# Substitutions in a nanobody designed against a mycobacterial SRPBCC protein

The target was an SRPBCC family protein from Mycobacteriaceae: MILFERSFAYTPTLIWQVMVDPDLWSLQTNGFRPEVGCQYRITHPAIMGTRLLGTGDCTVVAADPGRLLAVEFVGAVREGDPARWTISHGLAATDGGTTVLTTHLDGVDIHDQSERVLLRIVTDSTARSLHLLNERLHTRH

The starting binder was a nanobody of 114 residues: QVQLQESGGGLVQAGGSLRLSCAASGSIAGVNYVGWYRQAPGKQREFVAISLNGSTGYAGSVKGRFTISRDNAKNTVYLQMNSLEPEDTAVYYCNVLLGPEYYWGQGTQVTVSA

A model of the two together, with the target as the first chain:
């Protein structure tokens, strides 16, 4: 699914430099580097009444500066199959001097109540991180 | 709507190669997102490869062995699989994002014997 599609008045290179800062992402990250094969952990709220344990293990599967950052996410659960998602952030320059950032989520099981809750958590945190990205880009200009 | 049909699967010995095809019923020229996934018996479907805006990414278990590509004139997406291992045995699915919707193929079986 397309989670977000946002235009920024900055180059793909500049957006990339800010986007790969671990402190940008509102979900706490530990060990992230923008390098293929990098394994890192995120934390998210554990929600009562779900299978969610509040952690996810990530592996960087694409890190092409100014073009693509993609990760495989495995959300820890107390029972059953984990949430196994692919999260992709694509950058594309436009003819008008803007850059479009598109965030894709794949592998979400919308029929699983815990995965629907996790989807809302990730959607809200990503929206906050994209707002912060814009603020940091603006401050650095 | 777009319909996707995978083909090119089959039985192959370890160390062998296969090329999977994913034929689209309509134009994919405007498609920016293409993915390959696989599902082994008793396991969740897992990521294999992505192409987004011309950039590619691969699962660590297949990187260097598998290559995603496409031919817009033929409305076809490919997965070249080299140095196949028994652990690559699965049903392989392609997907594309067209507009707001992901479209999935029906899958093709790949079986890699020791």
């Amino acid at each position: 699914m397309i989670l977000f599609e946002r235009s920024f008045a900055y180059t793909p290179t500049l957006i990339w430099q800010v986007m790969v800062d671990p402190d940008l992402w509102s979900l706490q990250t530990n060990g992230f580097r923008p390098e293929v094969g990098c394994q890192y952990r995120i934390t998210h709220p554990a929600i009562m009444g779900t299978r969610l344990l509040g952690t996810g293990d990530c592996t960087v599967v694409a890190a092409d500066p100014g073009r693509l950052l993609a990760v495989e996410f495995v959300g820890a659960v107390r029972e059953g199959d984990p949430a196994r998602w692919t999260i992709s952030h694509g950058l594309a320059a436009t003819d008008g001097g803007t850059t479009v950032l598109t965030t894709h989520l794949d592998g979400v099981d919308i029929h699983d109540q815990s995965e629907r809750v996790l989807l809302r958590i990730v959607t809200d945190s990503t929206a906050r991180s994209l707002h912060l990205l814009n603020e940091r880009l603006h401050t650095r200009h | 709507q777009v319909q996707l049909q995978e083909s090119g699967g089959g039985l192959v010995q370890a160390g062998g190669s296969l090329r999977l095809s994913c034929a689209a019923s309509g134009s994919i020229a405007g498609v920016n997102y293409v993915g390959w996934y696989r599902q082994a018996p008793g396991k969740q479907r897992e990521f294999v490869a992505i192409s987004l805006n011309g950039s590619t990414g691969y699962a660590g278990s297949v990187k260097g062995r598998f290559t995603i590509s496409r031919d817009n004139a033929k409305n076809t997406v490919y997965l070249q699989m080299n140095s196949l291992e028994p652990e690559d045995t699965a049903v392989y699915y392609c997907n594309v994002l067209l507009g707001p919707e992901y479209y999935w193929g029906q899958g093709t079986q790949v079986t890699v014997s020791a």

The site lay mostly on the target's β-strands. It combined nonpolar residues (Met1, Ile2, Val61, Leu68 and Ala70) with polar ones (Thr86, Ser88 and His104) and charged ones (Asp64, Arg67 and Asp106). The nanobody met this surface with all three complementarity-determining regions (CDRs) and part of its framework. Residues are numbered sequentially along each chain, not by an antibody scheme.

All structures and binding outcomes described here were computational predictions, and none was measured. Each candidate was made from the best design so far, called the baseline, and compared with it.

## 1. Tyrosine 102 to phenylalanine

The nanobody's Tyr102, in CDR3, rested against target Met1 and formed a hydrogen bond with target His104. When it was replaced by phenylalanine, computed binding went down.

The new ring lay against target Met1 and Asp106 but had no hydroxyl to offer His104. This suggested that a polar group at position 102 supplied something that ring packing alone could not.

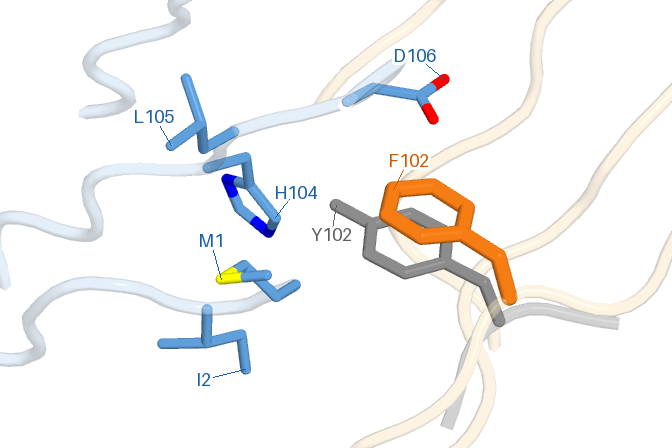
Tyrosine 102 to phenylalanine, with the old side chain in gray, the new one in orange, and target Met1, Ile2, His104, Leu105 and Asp106 in blue. Here and below, any dashes link polar atoms that lie close in one sampled model; the text goes by what most predictions agree on, which may be fewer bonds.

## 2. Tyrosine 33 to arginine

In CDR1, Tyr33 leaned on target His104 and was hydrogen-bonded to target Asp106. Substituting arginine sent computed binding sharply down.

The complex could not be modelled reliably, so the new contacts were unknown. Arginine might in principle pair with an aspartate, but its long, charged side chain probably suited this partly enclosed position poorly.

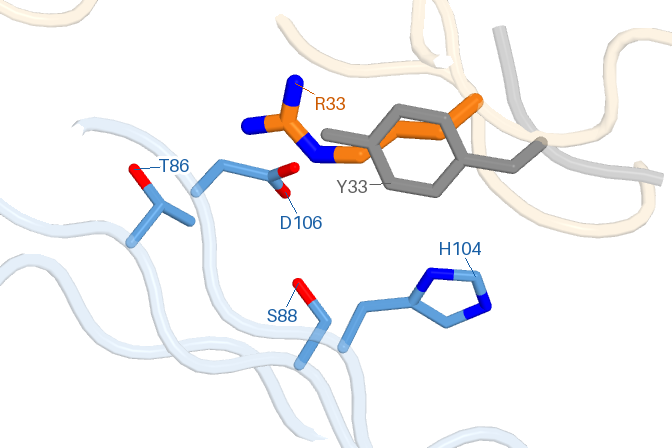
Tyrosine 33 to arginine, beside target Thr86, Ser88, His104 and Asp106.

## 3. Tyrosine 102 to aspartate

This candidate put aspartate in place of Tyr102, the CDR3 partner of target Met1 and His104. Computed binding went down by a wide margin.

No dependable binding arrangement emerged. A likely cause was the introduction of a negative charge close to target Asp106, where the two carboxylates would repel each other.

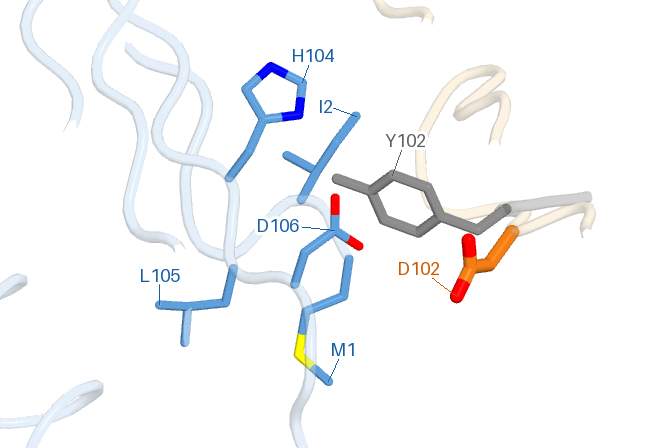
Tyrosine 102 to aspartate, overlaid on the baseline's pose near target Met1, His104 and Asp106.

## 4. Tyrosine 33 to histidine and glycine 57 to leucine

Histidine replaced Tyr33, which contacted target His104 and Asp106, and leucine replaced Gly57 of CDR2, which grazed target Val61 and Ala62. Together they drove computed binding far down.

The nanobody's placement became uncertain. Histidine may have been too short to reach the target aspartate, or leucine too bulky for a space that had held no side chain. The two effects could not be separated.

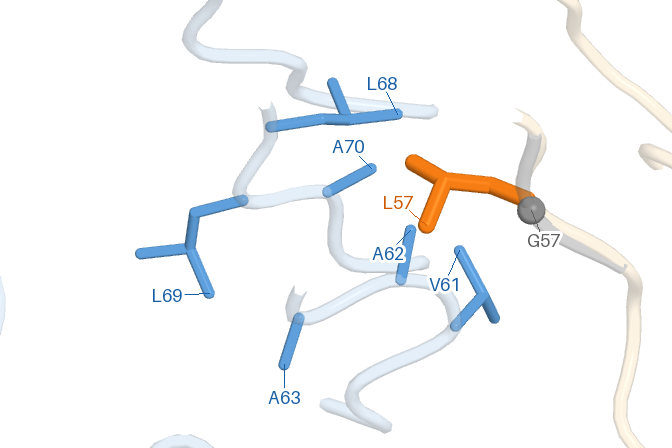
Glycine 57 to leucine, overlaid on the baseline's pose near target Val61, Ala62, Leu68 and Ala70.

## 5. Isoleucine 50 to tyrosine

Ile50, in CDR2, made only a glancing contact with target Ser88. With tyrosine in its place, computed binding went down steeply.

There was no trustworthy model of the new contacts. A light contact need not mean that much room is available, and the large, rigid ring probably did not fit against the target's strands.

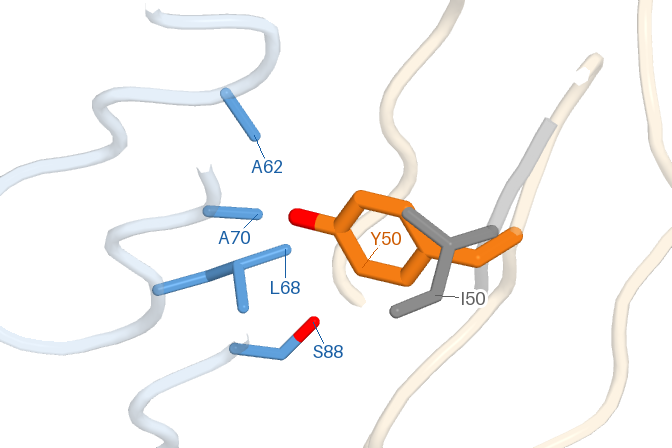
Isoleucine 50 to tyrosine, overlaid on the baseline's pose near target Ala62, Leu68, Ala70 and Ser88.

## 6. Serine 55 to leucine and leucine 97 to phenylalanine

Ser55 of CDR2 formed hydrogen bonds with target Asp64 and Arg67 and touched target Leu68, while Leu97 of CDR3 sat against target Ile2. They became leucine and phenylalanine, respectively, and computed binding went a long way down.

The prediction gave no convincing complex. Leucine could not make the serine's side-chain hydrogen bonds, and phenylalanine may have crowded the target's N-terminus. Either could have been responsible.

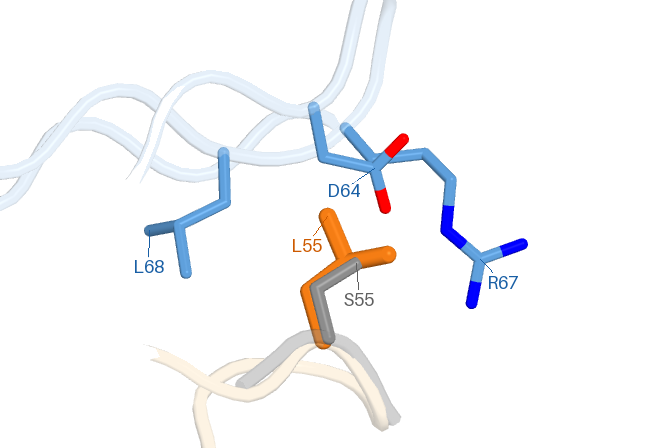
Serine 55 to leucine, overlaid on the baseline's pose near target Asp64, Arg67 and Leu68.

## 7. Isoleucine 50 to leucine

Ile50, with its faint contact to target Ser88, was exchanged for its isomer leucine. Computed binding went up, and this candidate became the baseline.

Leu50 brushed target Leu68, Ala70, Thr86 and Ser88. In CDR3, Asn95 gained a hydrogen bond to target Asp106, Leu97 gained contact with target Met1, and Tyr102 moved its hydrogen bond from target His104 to the backbone of target Leu105. Shifting the side chain's branch point without adding volume may have let the whole interface settle more favorably.

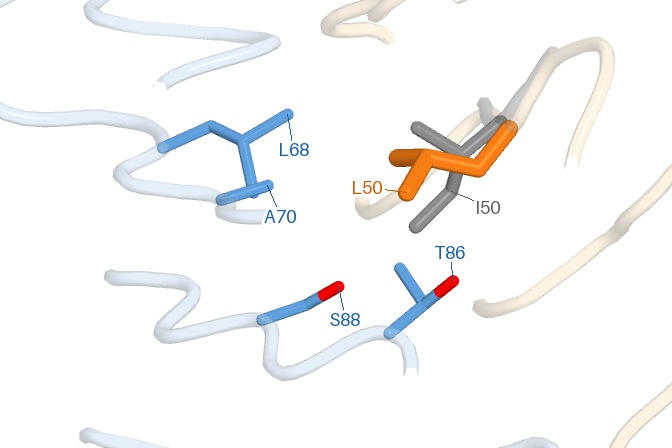
Isoleucine 50 to leucine, facing target Leu68, Ala70, Thr86 and Ser88.

## 8. Leucine 97 to valine

In the new baseline, Leu97 lay against target Met1, Ile2 and His104. When it was shortened to valine, computed binding went up, and Val97 was carried forward with Leu50.

Valine kept the contacts with target Ile2 and His104 but gave up Met1. The nanobody's Tyr102 switched its hydrogen bond from target Leu105 back to His104. The smaller side chain perhaps gave CDR3 room to seat itself while preserving a nonpolar contact.

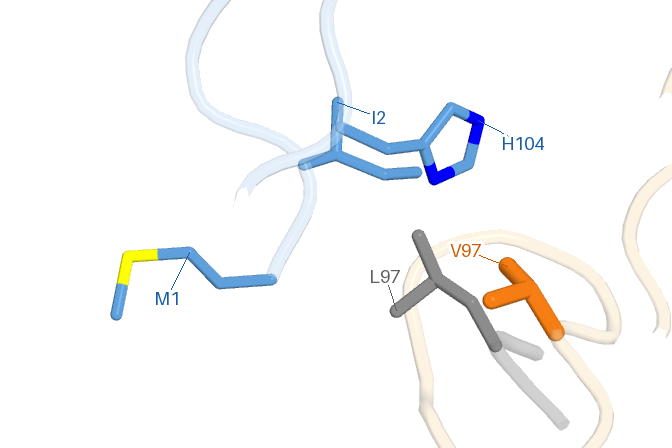
Leucine 97 to valine, beside target Met1, Ile2 and His104.

## 9. Serine 55 to tyrosine and proline 100 to isoleucine

Tyrosine replaced Ser55, the hydrogen-bonding partner of target Asp64 and Arg67, and isoleucine replaced Pro100 of CDR3, which skimmed target Ile2. Computed binding was essentially unchanged, and neither substitution was kept.

Tyr55 lay against target Asp64, Arg67 and Leu68, retaining a hydrogen bond only to Arg67. Ile100 remained at the fringe of target Ile2. Position 55 evidently had room for a large residue, whose added packing may have offset the lost bond.

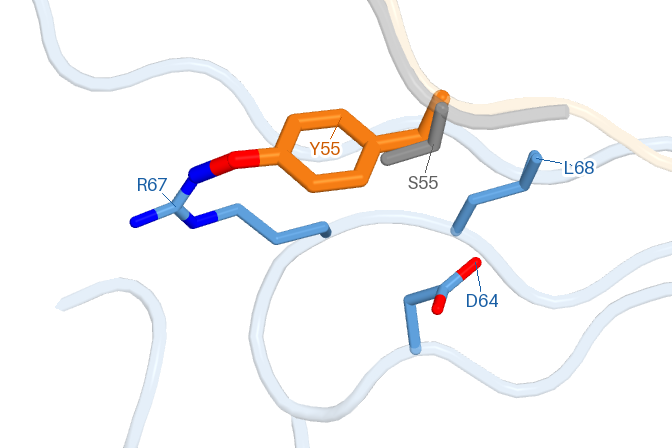
Serine 55 to tyrosine, beside target Asp64, Arg67 and Leu68.

## 10. Leucine 52 to tyrosine and valine 97 to leucine

Leu52 of CDR2, which covered target Leu68, Gly90 and His104, became tyrosine. Val97, which touched target Ile2 and His104, reverted to leucine. Computed binding went down.

Both positions lost their packing against target His104 while keeping their other contacts. Because valine had already outperformed leucine at position 97, the reversion could have explained the decline, leaving the tyrosine's own effect uncertain.

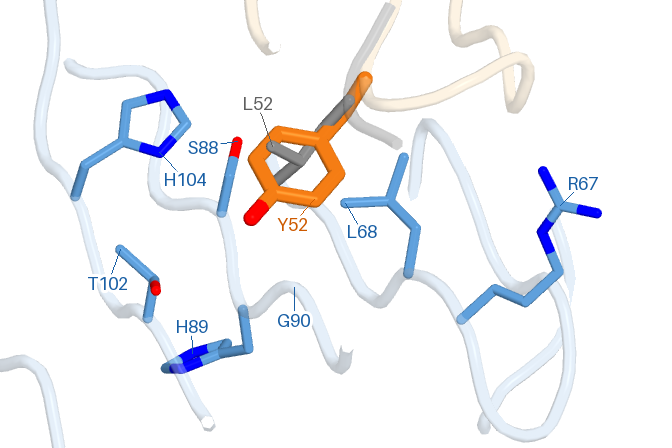
Leucine 52 to tyrosine, near target Arg67, Leu68, Gly90 and His104.

## 11. Leucine 52 to phenylalanine and tyrosine 102 to threonine

Phenylalanine replaced Leu52 over target Leu68, Gly90 and His104. Threonine replaced Tyr102, which by now touched target Met1 and Asp106 and formed hydrogen bonds with His104 and the Met1 backbone. The pair sent computed binding up, and both joined Leu50 and Val97 in the baseline.

Phe52 met the same target residues as leucine had, possibly covering them more fully with its flat ring. Thr102 kept only the bond to the target Met1 backbone. An aromatic ring at position 102 was therefore dispensable in this setting, and the earlier results with phenylalanine and aspartate were consistent with a preference for a neutral hydroxyl. Neither substitution could be credited alone.

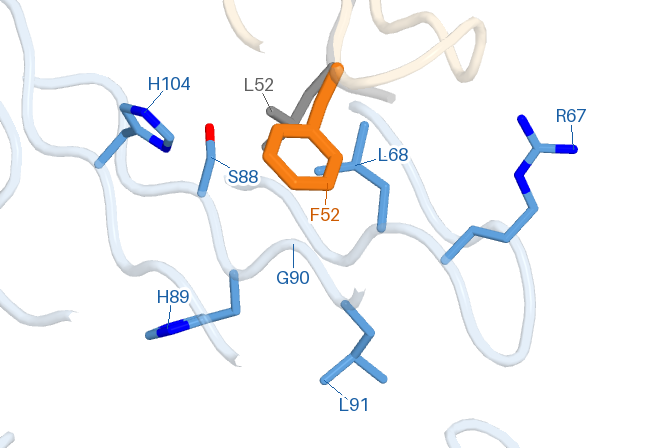
Leucine 52 to phenylalanine, near target Leu68, Gly90, Leu91 and His104.

## 12. Tyrosine 33 to glutamine

Tyr33, still resting on target His104 and bonded to target Asp106, was changed to glutamine. Computed binding held about level, so the baseline kept tyrosine.

Gln33 lay against target His104 and formed hydrogen bonds with it and with target Ser88. The nanobody's Thr102 also gained a bond to that histidine, while Phe52 lost its packing there. These new bonds apparently compensated for the missing ring and its link to target Asp106.

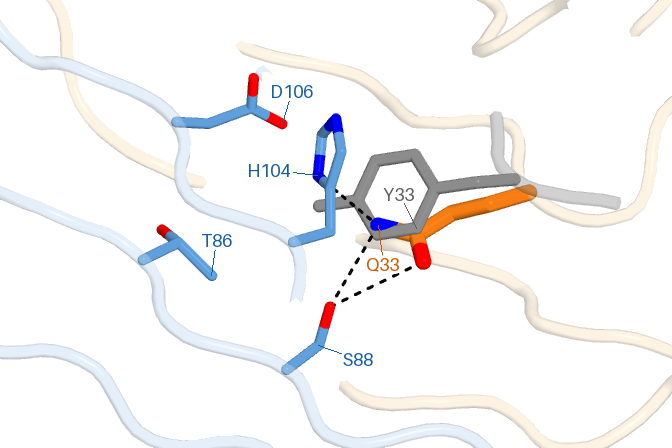
Tyrosine 33 to glutamine, beside target Thr86, Ser88, His104 and Asp106.

## 13. Tyrosine 33 to aspartate

The same tyrosine, with its contacts to target His104 and Asp106, was next replaced by aspartate. Computed binding went down sharply.

The nanobody could not be placed with any certainty. Repulsion from target Asp106 was a plausible cause, as was the side chain's short reach. Taken with arginine and glutamine, the result suggested that position 33 favored an uncharged residue able to reach a hydrogen-bonding partner.

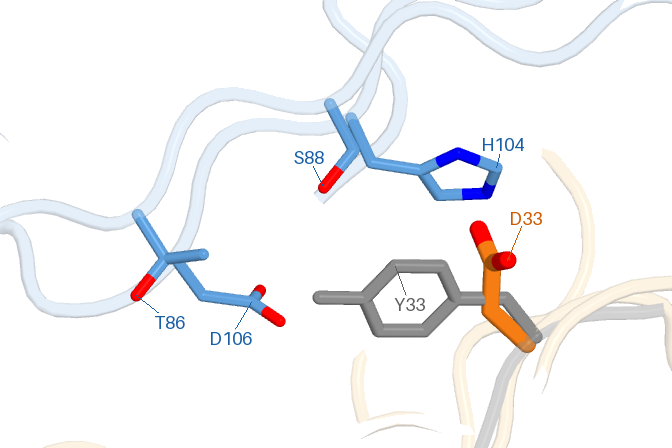
Tyrosine 33 to aspartate, overlaid on the baseline's pose near target Thr86, Ser88, His104 and Asp106.

## 14. Leucine 50 to arginine

Leu50 lightly touched target Leu68, Ala70, Thr86 and Ser88. On its conversion to arginine, computed binding went far down.

No reliable structure of the complex resulted. Arginine would probably have buried a charge beside nonpolar target residues. Like tyrosine, it was also larger than leucine, which pointed to a tight limit on size here.

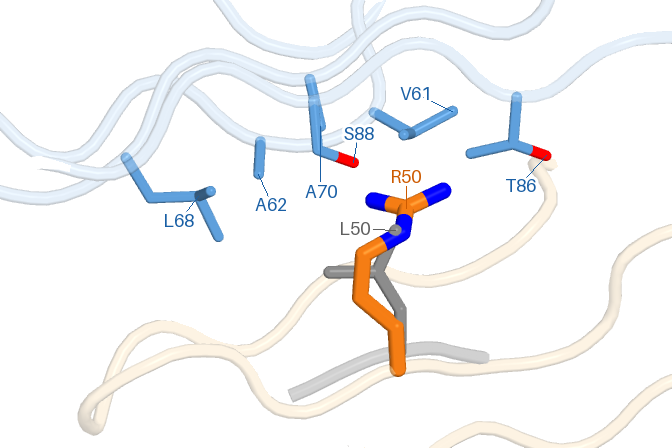
Leucine 50 to arginine, overlaid on the baseline's pose near target Leu68, Ala70, Thr86 and Ser88.

## 15. Threonine 56 to tyrosine and glycine 57 to leucine

Thr56 and Gly57 of CDR2 both grazed target Val61 and Ala62, and the threonine also brushed target Leu68. They became tyrosine and leucine, respectively. Computed binding went down steeply.

The predicted arrangement was too uncertain to yield contacts. Both candidates containing Leu57 had now fared very poorly, hinting that glycine allowed a close approach or a necessary backbone shape. That substitution was never tested alone, however.

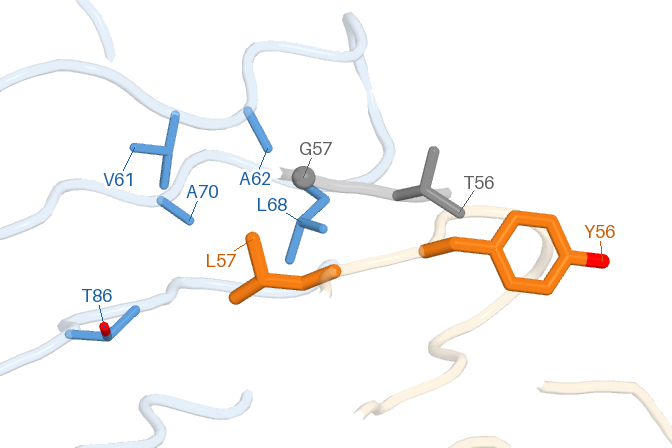
Threonine 56 to tyrosine and glycine 57 to leucine, near target Val61, Ala62, Leu68, Ala70 and Thr86.

## 16. Glycine 54 to serine

Gly54, in CDR2, had no consistent contact with the target. Serine left computed binding about where it was, and the baseline stood.

Ser54 just reached target Arg67, and the nearby Phe52 traded its contact with target His104 for one with target Leu91. Position 54 seemed peripheral enough to accept a small side chain without benefiting from it.

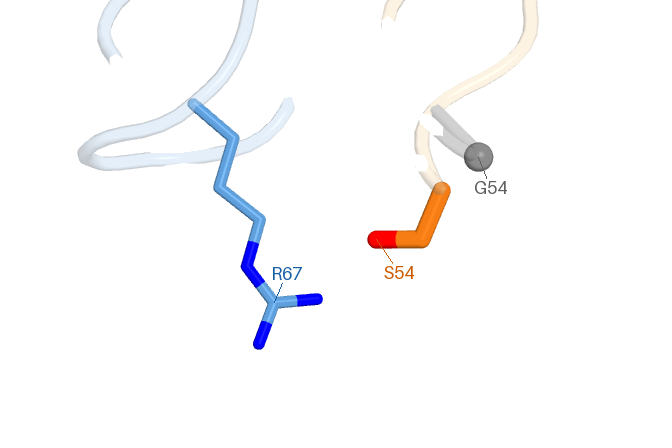
Glycine 54 to serine, beside target Arg67.

## The final design and what the target favored

The best design was candidate 11: QVQLQESGGGLVQAGGSLRLSCAASGSIAGVNYVGWYRQAPGKQREFVALSFNGSTGYAGSVKGRFTISRDNAKNTVYLQMNSLEPEDTAVYYCNVVLGPETYWGQGTQVTVSA

It carried four substitutions: isoleucine 50 to leucine, leucine 52 to phenylalanine, leucine 97 to valine and tyrosine 102 to threonine. Computed binding had gone up greatly from the start, and the interface was predicted with confidence.

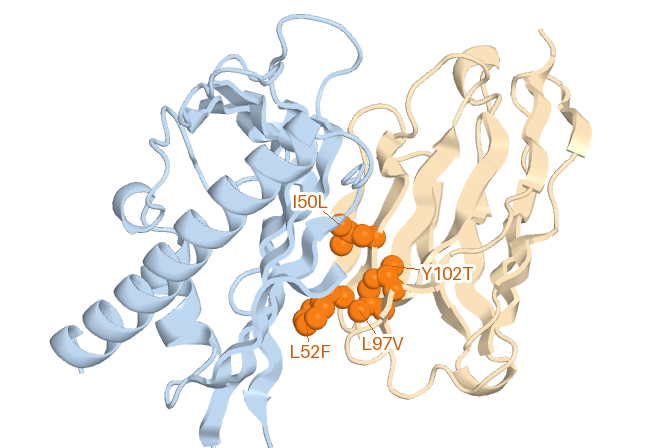
The whole final complex, with the target in pale blue, the nanobody in pale orange and the side chains that differ from the start as orange spheres.

Part of the final interface came from framework residues that were never varied. Tyr37 formed a hydrogen bond with target Thr86, and Gln44 bonded to target Arg84 and the backbone of target Pro82. Phe47 covered target Val61, Glu72 and Thr86, while Lys63 touched target Val36.

In the CDRs, the predictions favored nonpolar side chains matched to the available space: leucine at position 50 near target Leu68 and Ala70, and valine at 97 against target Ile2 and His104. Phenylalanine at 52, over target Leu68, Gly90 and His104, was favored in combination with threonine at 102. Around these contacts, the predictions favored neutral hydrogen-bonding groups: tyrosine or glutamine at 33, Asn95 facing target Asp106, a hydroxyl at 102 near target Met1, and serine or possibly tyrosine at 55 beside target Asp64 and Arg67.

They disfavored a charge of either sign at position 33, aspartate or loss of the hydroxyl at 102, and large or charged residues at 50. Less certainly, because the evidence came from paired substitutions, they also argued against histidine at 33, leucine at 55 and added bulk at 56, 57 and 97.